Designing an antibody Fv against an anti-sigma factor antagonist

The target is an anti-sigma factor antagonist from Petrotogaceae: MEIVLNEVEGKKIIKISGEIDMSNIKEVKEKILDLKLSEMILDFKDVSYLDSSGIGMLISLHKTAQLKSGSLEIINIEEKIRKLFEMVGLDKILNIK

The starting Fv, numbered sequentially along each chain (H: for heavy, L: for light, no prefix for the target), is: VH: EVQLQQSGAEIVRSGASVKLSCAASGFRLIEAQLHWVKQRPEQGLEWIGWINLEFDFMAYAPKFQGKATMTADTSSNTAYLQLSRLTSEDTAVYFCNGERHLSENQILDYWGQGTTLTVSS VL: DVLMTQTPLSLPVSLGDQASISCRSSQSLLSSVGNDKLEWYLQKPGQSPKLLIYKAKNRFSGVPDRFSGSGSGTDFTLKISRVEAEDLGVYYCFQSRGKTATFGGGTKLEIK

Modelled complex:
Amino acid sequence: MEIVLNEVEGKKIIKISGEIDMSNIKEVKEKILDLKLSEMILDFKDVSYLDSSGIGMLISLHKTAQLKSGSLEIINIEEKIRKLFEMVGLDKILNIK
Amino acid sequence: EVQLQQSGAEIVRSGASVKLSCAASGFRLIEAQLHWVKQRPEQGLEWIGWINLEFDFMAYAPKFQGKATMTADTSSNTAYLQLSRLTSEDTAVYFCNGERHLSENQILDYWGQGTTLTVSS
Amino acid sequence: DVLMTQTPLSLPVSLGDQASISCRSSQSLLSSVGNDKLEWYLQKPGQSPKLLIYKAKNRFSGVPDRFSGSGSGTDFTLKISRVEAEDLGVYYCFQSRGKTATFGGGTKLEIK
């Protein structure tokens, strides 16, 4: 699992690669928050696995962003993960593109 | 056997609060997306809100913000709807509805029998 | 909020007739994964609502094939090919595409 901060056309984008599960969820969340971005954009193009702990992390990041008047956006989500989000209702809560 | 069993009819004075219950059997409530629905006498259905217990998030219809509070106790497998500052407009039947998504193409849908609330002056 | 408009409000029929009920939404109900987030319910007198159709077109388990749903986006139709006595009651459309959900105003299917 790897986290890289990129800049594309003046936007800072947090690229996440690999699997997100219980074994690494705390580290993943801490690394994202340590970037101290009020507007967080997560690029999921190379995320190969996401379980319920990963979903919980995304909800936690979203709530943190709301408390700080910032935002969370998730981009490049595979169709399989999009369908999972729709089944659980997360597409109504999270900003997903 | 799968069932949503709601609490019995209530008569409550205007200005008070009430807490209605919806107990699940045959499935774990945490596995469902739970909705609450209001129906005034001779009127249509009104959506109050929904709660996802697995991921601990919810939404209320704007009309019910500050009026209704949805909670649940997963250890007793029971959901609750609390209504505050009751008026005659709150006299209605209240339904709970549990929806479970087993797959992309398979859903299960269960309704409680409804609880009649009468608000007296 | 998404507004849901049902027509007609009342639909008198004879048994064996075809019935058609319309539902329109103020916003598209088509999700990003291609699902129309529109359901149809029947409520018989003194009973809880029962699901008939989900995703605009899919019959729920145990629903007779004389019920069919059609439409996409903002315009939806429920059809009953041959009305039977057990079909009488009030029909509601329901959207769950938005952050908050909305019922239509209802259509009462009743005997002439």

Every structure and binding effect described here is a computer prediction, not a measurement.

What happens when H:F55->Q in CDR-H2 is paired with H:E104->Q in CDR-H3? The variant is far less likely to bind, by the model. Originally H:F55 rests against S52, I55, I59 and V88, a mostly hydrophobic helical patch, while H:E104 forms a salt bridge with K83. The variant cannot be placed reliably, so its contacts are unknown, and either the lost ring or the lost charge could contribute. The start remains the running best.

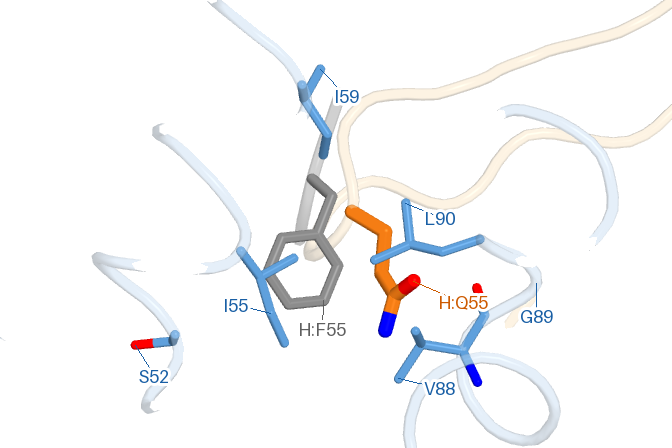
H:F55->Q is overlaid on the earlier pose near S52, I55, I59 and V88, with the old side chain gray, the new one orange and target residues blue. The close-ups each come from a single predicted structure, whose polar contacts are dashed; the text goes by what most predictions agree on, which may be fewer bonds.

How do the CDR-H2 replacements H:E54->Q and H:F57->E fare together? They are about level by the score and are not kept. H:F57 lies against I59, G89, L90 and I93, whereas the glutamate keeps I93 and gains a salt bridge with K63. H:E54 only grazes S52, and the glutamine has no steady partner. H:F55 gains contacts with K63, L90 and I93, but H:Q33 and H:N52 lose hydrogen bonds to the target backbone and H:W50 leaves G89. These gains and losses may cancel.

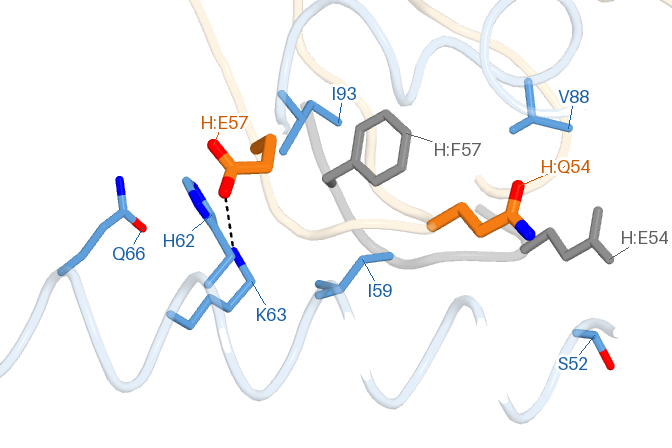
H:F57->E and H:E54->Q are shown with S52, I59, K63 and I93.

What about H:F57->D together with L:G98->N in CDR-L3? The calculation strongly disfavors the pair and finds no dependable pose. Aspartate may give up the ring's hydrophobic contacts while being too short to reach K63 as glutamate does. However, L:G98, which skims K92, also changes, so the trial does not separate the two effects.

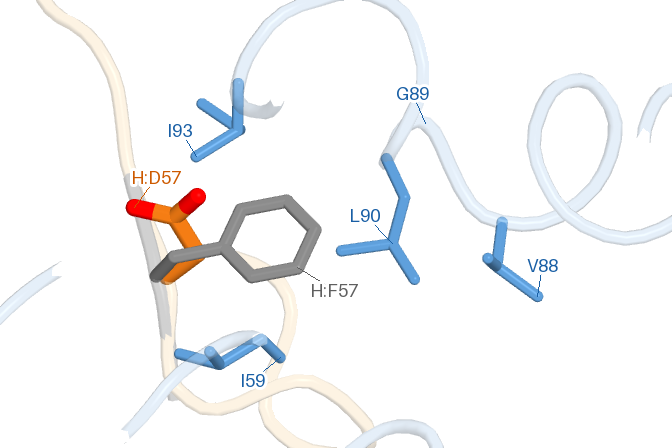
H:F57->D is overlaid on the earlier pose beside I59, G89, L90 and I93.

What does H:F55->G do alone? It is inferior by the score. Glycine leaves no side chain to cover S52, I55, I59 and V88, and the binder's placement becomes uncertain. Burying this patch probably matters, although added loop flexibility could also play a part.

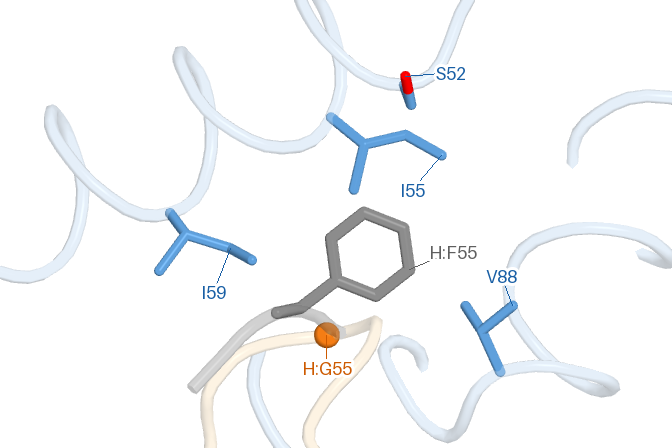
H:F55->G is overlaid on the earlier pose with S52, I55, I59 and V88.

How does the design respond to L:S32->I in CDR-L1? It becomes more likely to bind, by the model. The serine hardly reaches R82, but the isoleucine settles against R82, D91 and I96, and a backbone hydrogen bond to R82 appears. The larger nonpolar side chain seems to fill space that serine leaves open. This variant becomes the running best.

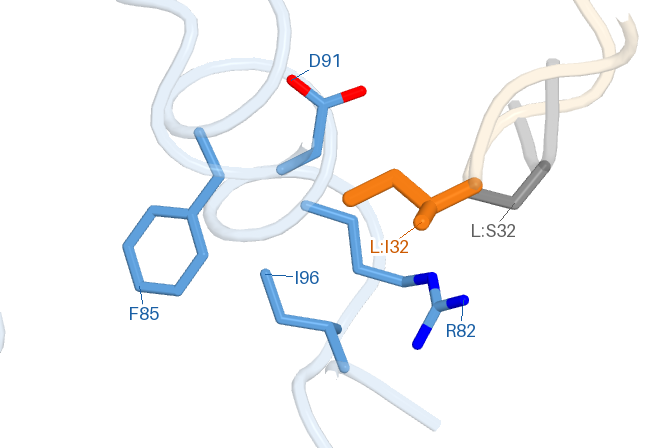
L:S32->I is shown among R82, F85, D91 and I96.

What follows from combining H:D56->G in CDR-H2 with L:S96->M in CDR-L3? The combination is disfavored by the calculation and is dropped. H:D56 holds K63 through a salt bridge and a backbone hydrogen bond, while the glycine merely brushes it. L:M96 retains the serine's backbone hydrogen bond to K92, and H:W50 loses contact with G89. The lost pairing with K63 is a plausible cause, though neither replacement is tested alone.

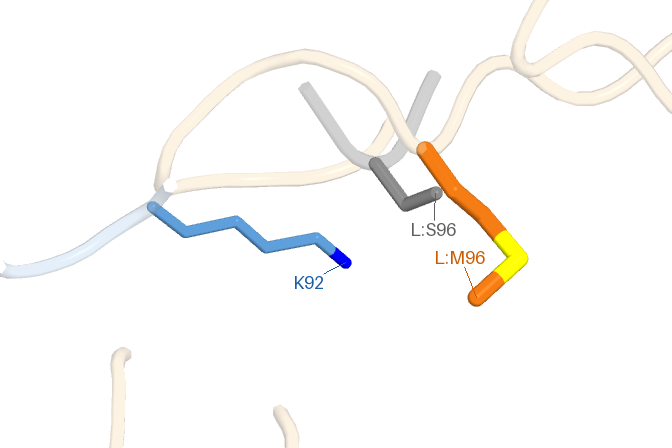
L:S96->M is shown beside K92.

Does H:F55->L make a difference? The variant is about as likely to bind, by the model, and the running best stands. Leucine meets G89, L90 and I93 instead of S52, I55, I59 and V88, while H:W50 loses G89 and H:F57 loses I59. Taken with the glycine trial, this suggests that hydrophobic bulk matters here more than an aromatic ring.

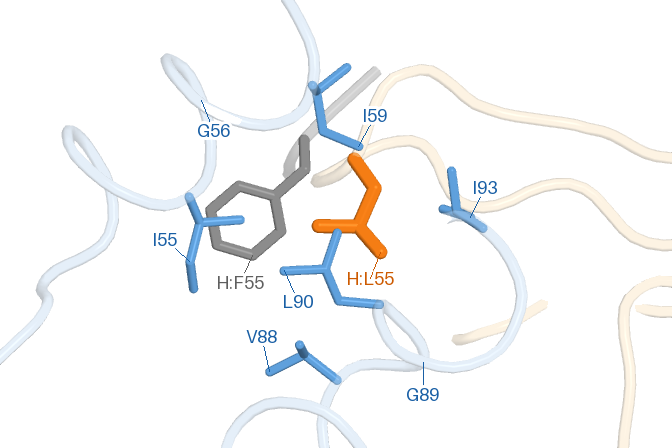
H:F55->L is shown with I55, I59, V88, G89, L90 and I93.

What is the effect of L:S31->H in CDR-L1 with L:R97->Y in CDR-L3? The result is far inferior by the score. In the running best, L:S31 hydrogen-bonds to E86 and L:R97 lies at the fringe of D91 and K92. No trustworthy pose emerges for the variant. Histidine may be too large for the serine's place, but the tyrosine cannot be excluded as a cause.

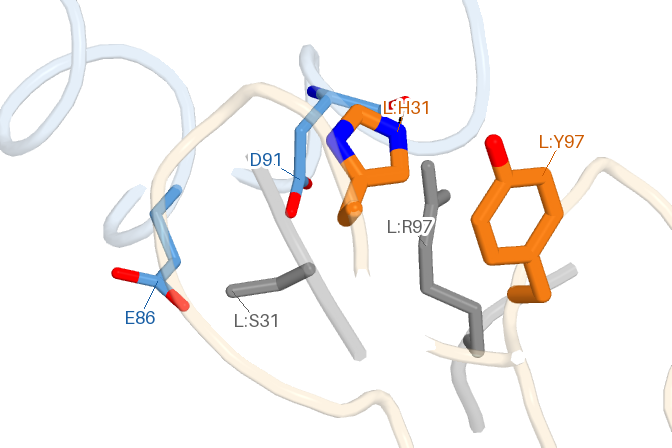
L:S31->H and L:R97->Y are shown with E86 and D91.

Where do L:S96->T and L:G98->S leave the design? The calculation has no clear preference, so neither is carried forward. L:T96 preserves the backbone hydrogen bond to K92, and L:S98 touches that lysine as lightly as glycine does. The similar contacts fit the similar outcome.

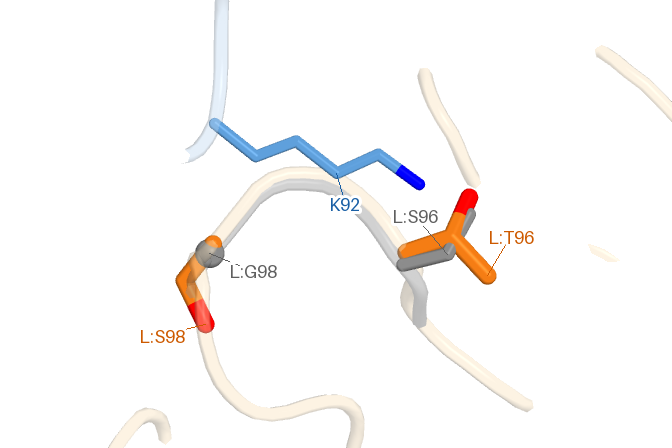
L:S96->T and L:G98->S are shown near K92.

How does L:V33->W in CDR-L1 turn out? It is strongly disfavored by the calculation. Valine fits against the helical residues R82 and K83, and with tryptophan the model cannot settle on a binding arrangement. The large ring system probably lacks room between loop and helix.

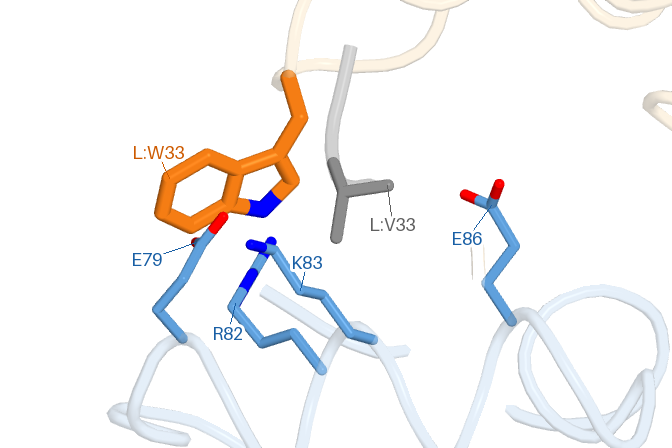
L:V33->W is overlaid on the earlier pose by E79, R82, K83 and E86.

What if L:S31->L accompanies L:S96->T? By the model, this design is far less likely to bind. The two serines normally hydrogen-bond to E86 and K92 respectively, and the variant's pose is too uncertain to assign contacts. Since L:T96 is tolerated in an earlier pairing, suspicion falls on the leucine, which adds bulk and has no hydroxyl to offer E86.

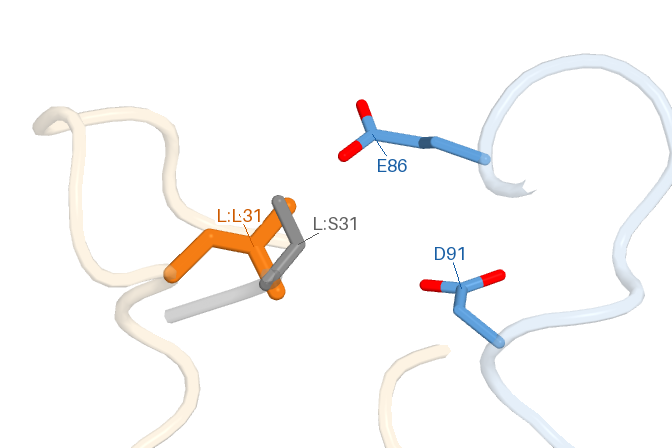
L:S31->L is overlaid on the earlier pose near E86 and D91.

What comes of L:G98->T by itself? It is superior by the score and joins L:I32 in the running best. Threonine, like glycine, makes only glancing contact with K92, so the contacts do not explain the gain.

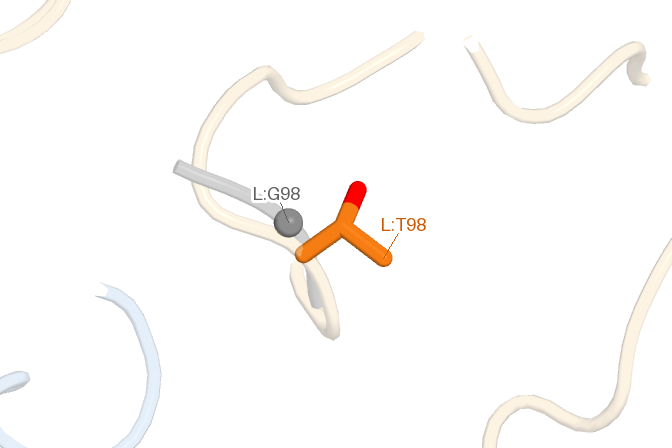
L:G98->T is shown with no target residue close enough to draw.

How does L:V33->T compare? It roughly ties by the score and is not adopted. Threonine, close to valine in shape, stays against R82 and K83 and adds contact and a hydrogen bond with E86. H:H101 also comes to rest on M87. The cost of stripping water from the hydroxyl may offset these additions.

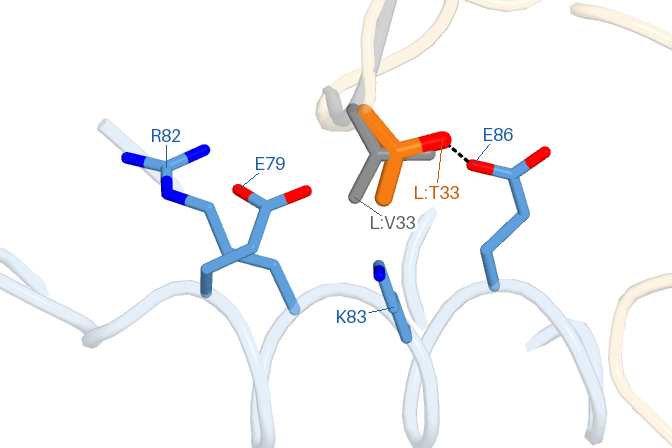
L:V33->T is shown with E79, R82, K83 and E86.

What do H:E104->L and L:S96->D do together? They are favored by the calculation, and both enter the running best. H:L104 gives up the salt bridge with K83 but spreads its contact across K83, E86 and M87, whose carbon-rich stretches suit leucine. L:D96 trades the backbone hydrogen bond to K92 for close contact and a salt bridge with the same lysine, while L:K99 loses touch with I93. Either replacement, or both, could account for the gain.

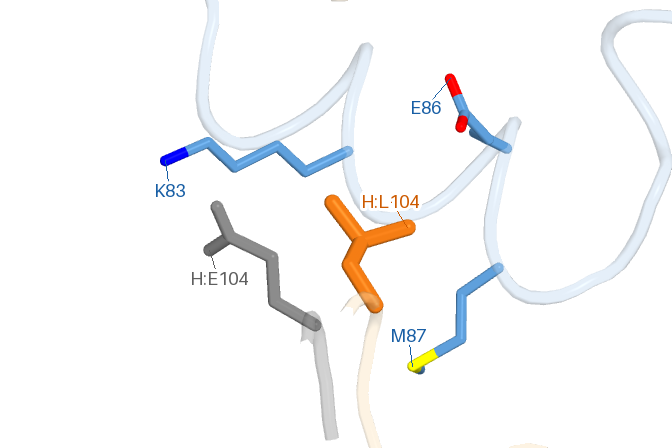
H:E104->L is shown against K83, E86 and M87.

What results from H:H101->W in CDR-H3 with L:V33->T? The pair is neither favored nor disfavored by the calculation and is not kept. The tryptophan, like the histidine, scarcely reaches M87. L:T33 keeps R82 and K83 and adds side-chain and backbone hydrogen bonds with E86, again without a clear predicted benefit.

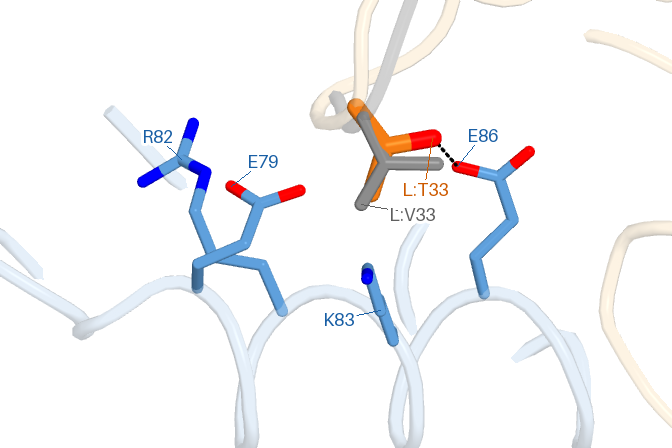
L:V33->T is shown beside E79, R82, K83 and E86.

The overall best design carries H:E104->L, L:S32->I, L:S96->D and L:G98->T. It is far superior to the start by the score, and its interface is predicted with confidence.

Its sequence is: VH: EVQLQQSGAEIVRSGASVKLSCAASGFRLIEAQLHWVKQRPEQGLEWIGWINLEFDFMAYAPKFQGKATMTADTSSNTAYLQLSRLTSEDTAVYFCNGERHLSLNQILDYWGQGTTLTVSS VL: DVLMTQTPLSLPVSLGDQASISCRSSQSLLSIVGNDKLEWYLQKPGQSPKLLIYKAKNRFSGVPDRFSGSGSGTDFTLKISRVEAEDLGVYYCFQDRTKTATFGGGTKLEIK

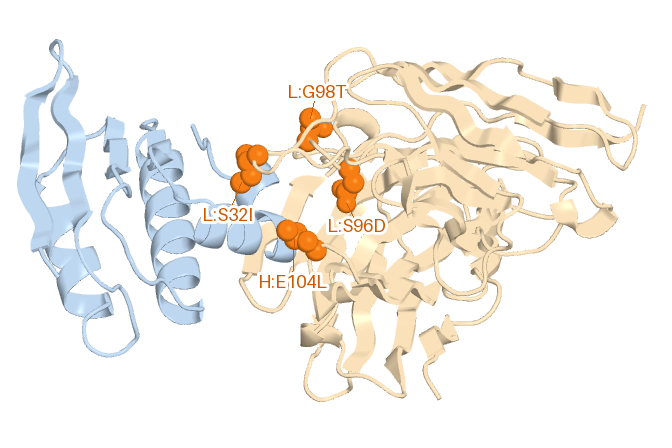
The whole final complex is shown with the target pale blue, the binder pale orange and the side chains that differ from the start as orange spheres.

Against this target, the predictions favor a hydrophobic CDR-H2 surface, with H:W50, H:F55 and H:F57 covering the region around I55, I59 and V88 to I93. Leucine can stand in for H:F55, and glutamate for H:F57 at least alongside H:Q54. H:Q33 and H:N52 supply amides that hydrogen-bond to the target backbone at M87 and V88. Medium-sized nonpolar side chains at L:I32, L:V33 and H:L104 cover the helix from R82 to M87, with threonine an acceptable substitute for the valine.

The predictions also favor polar partners for the target's charges: H:D56 for K63, L:D96 for K92, and L:S31, L:N35 and L:K37 for E86. The support for L:D96 and H:L104 comes only as a pair, and L:T98 helps for reasons the contacts do not show. The clearest things to avoid are removing the side chain of H:F55 and putting a bulky ring in place of L:V33. Paired replacements also argue against enlarging L:S31, removing the charge of H:D56, and using H:Q55 or H:D57.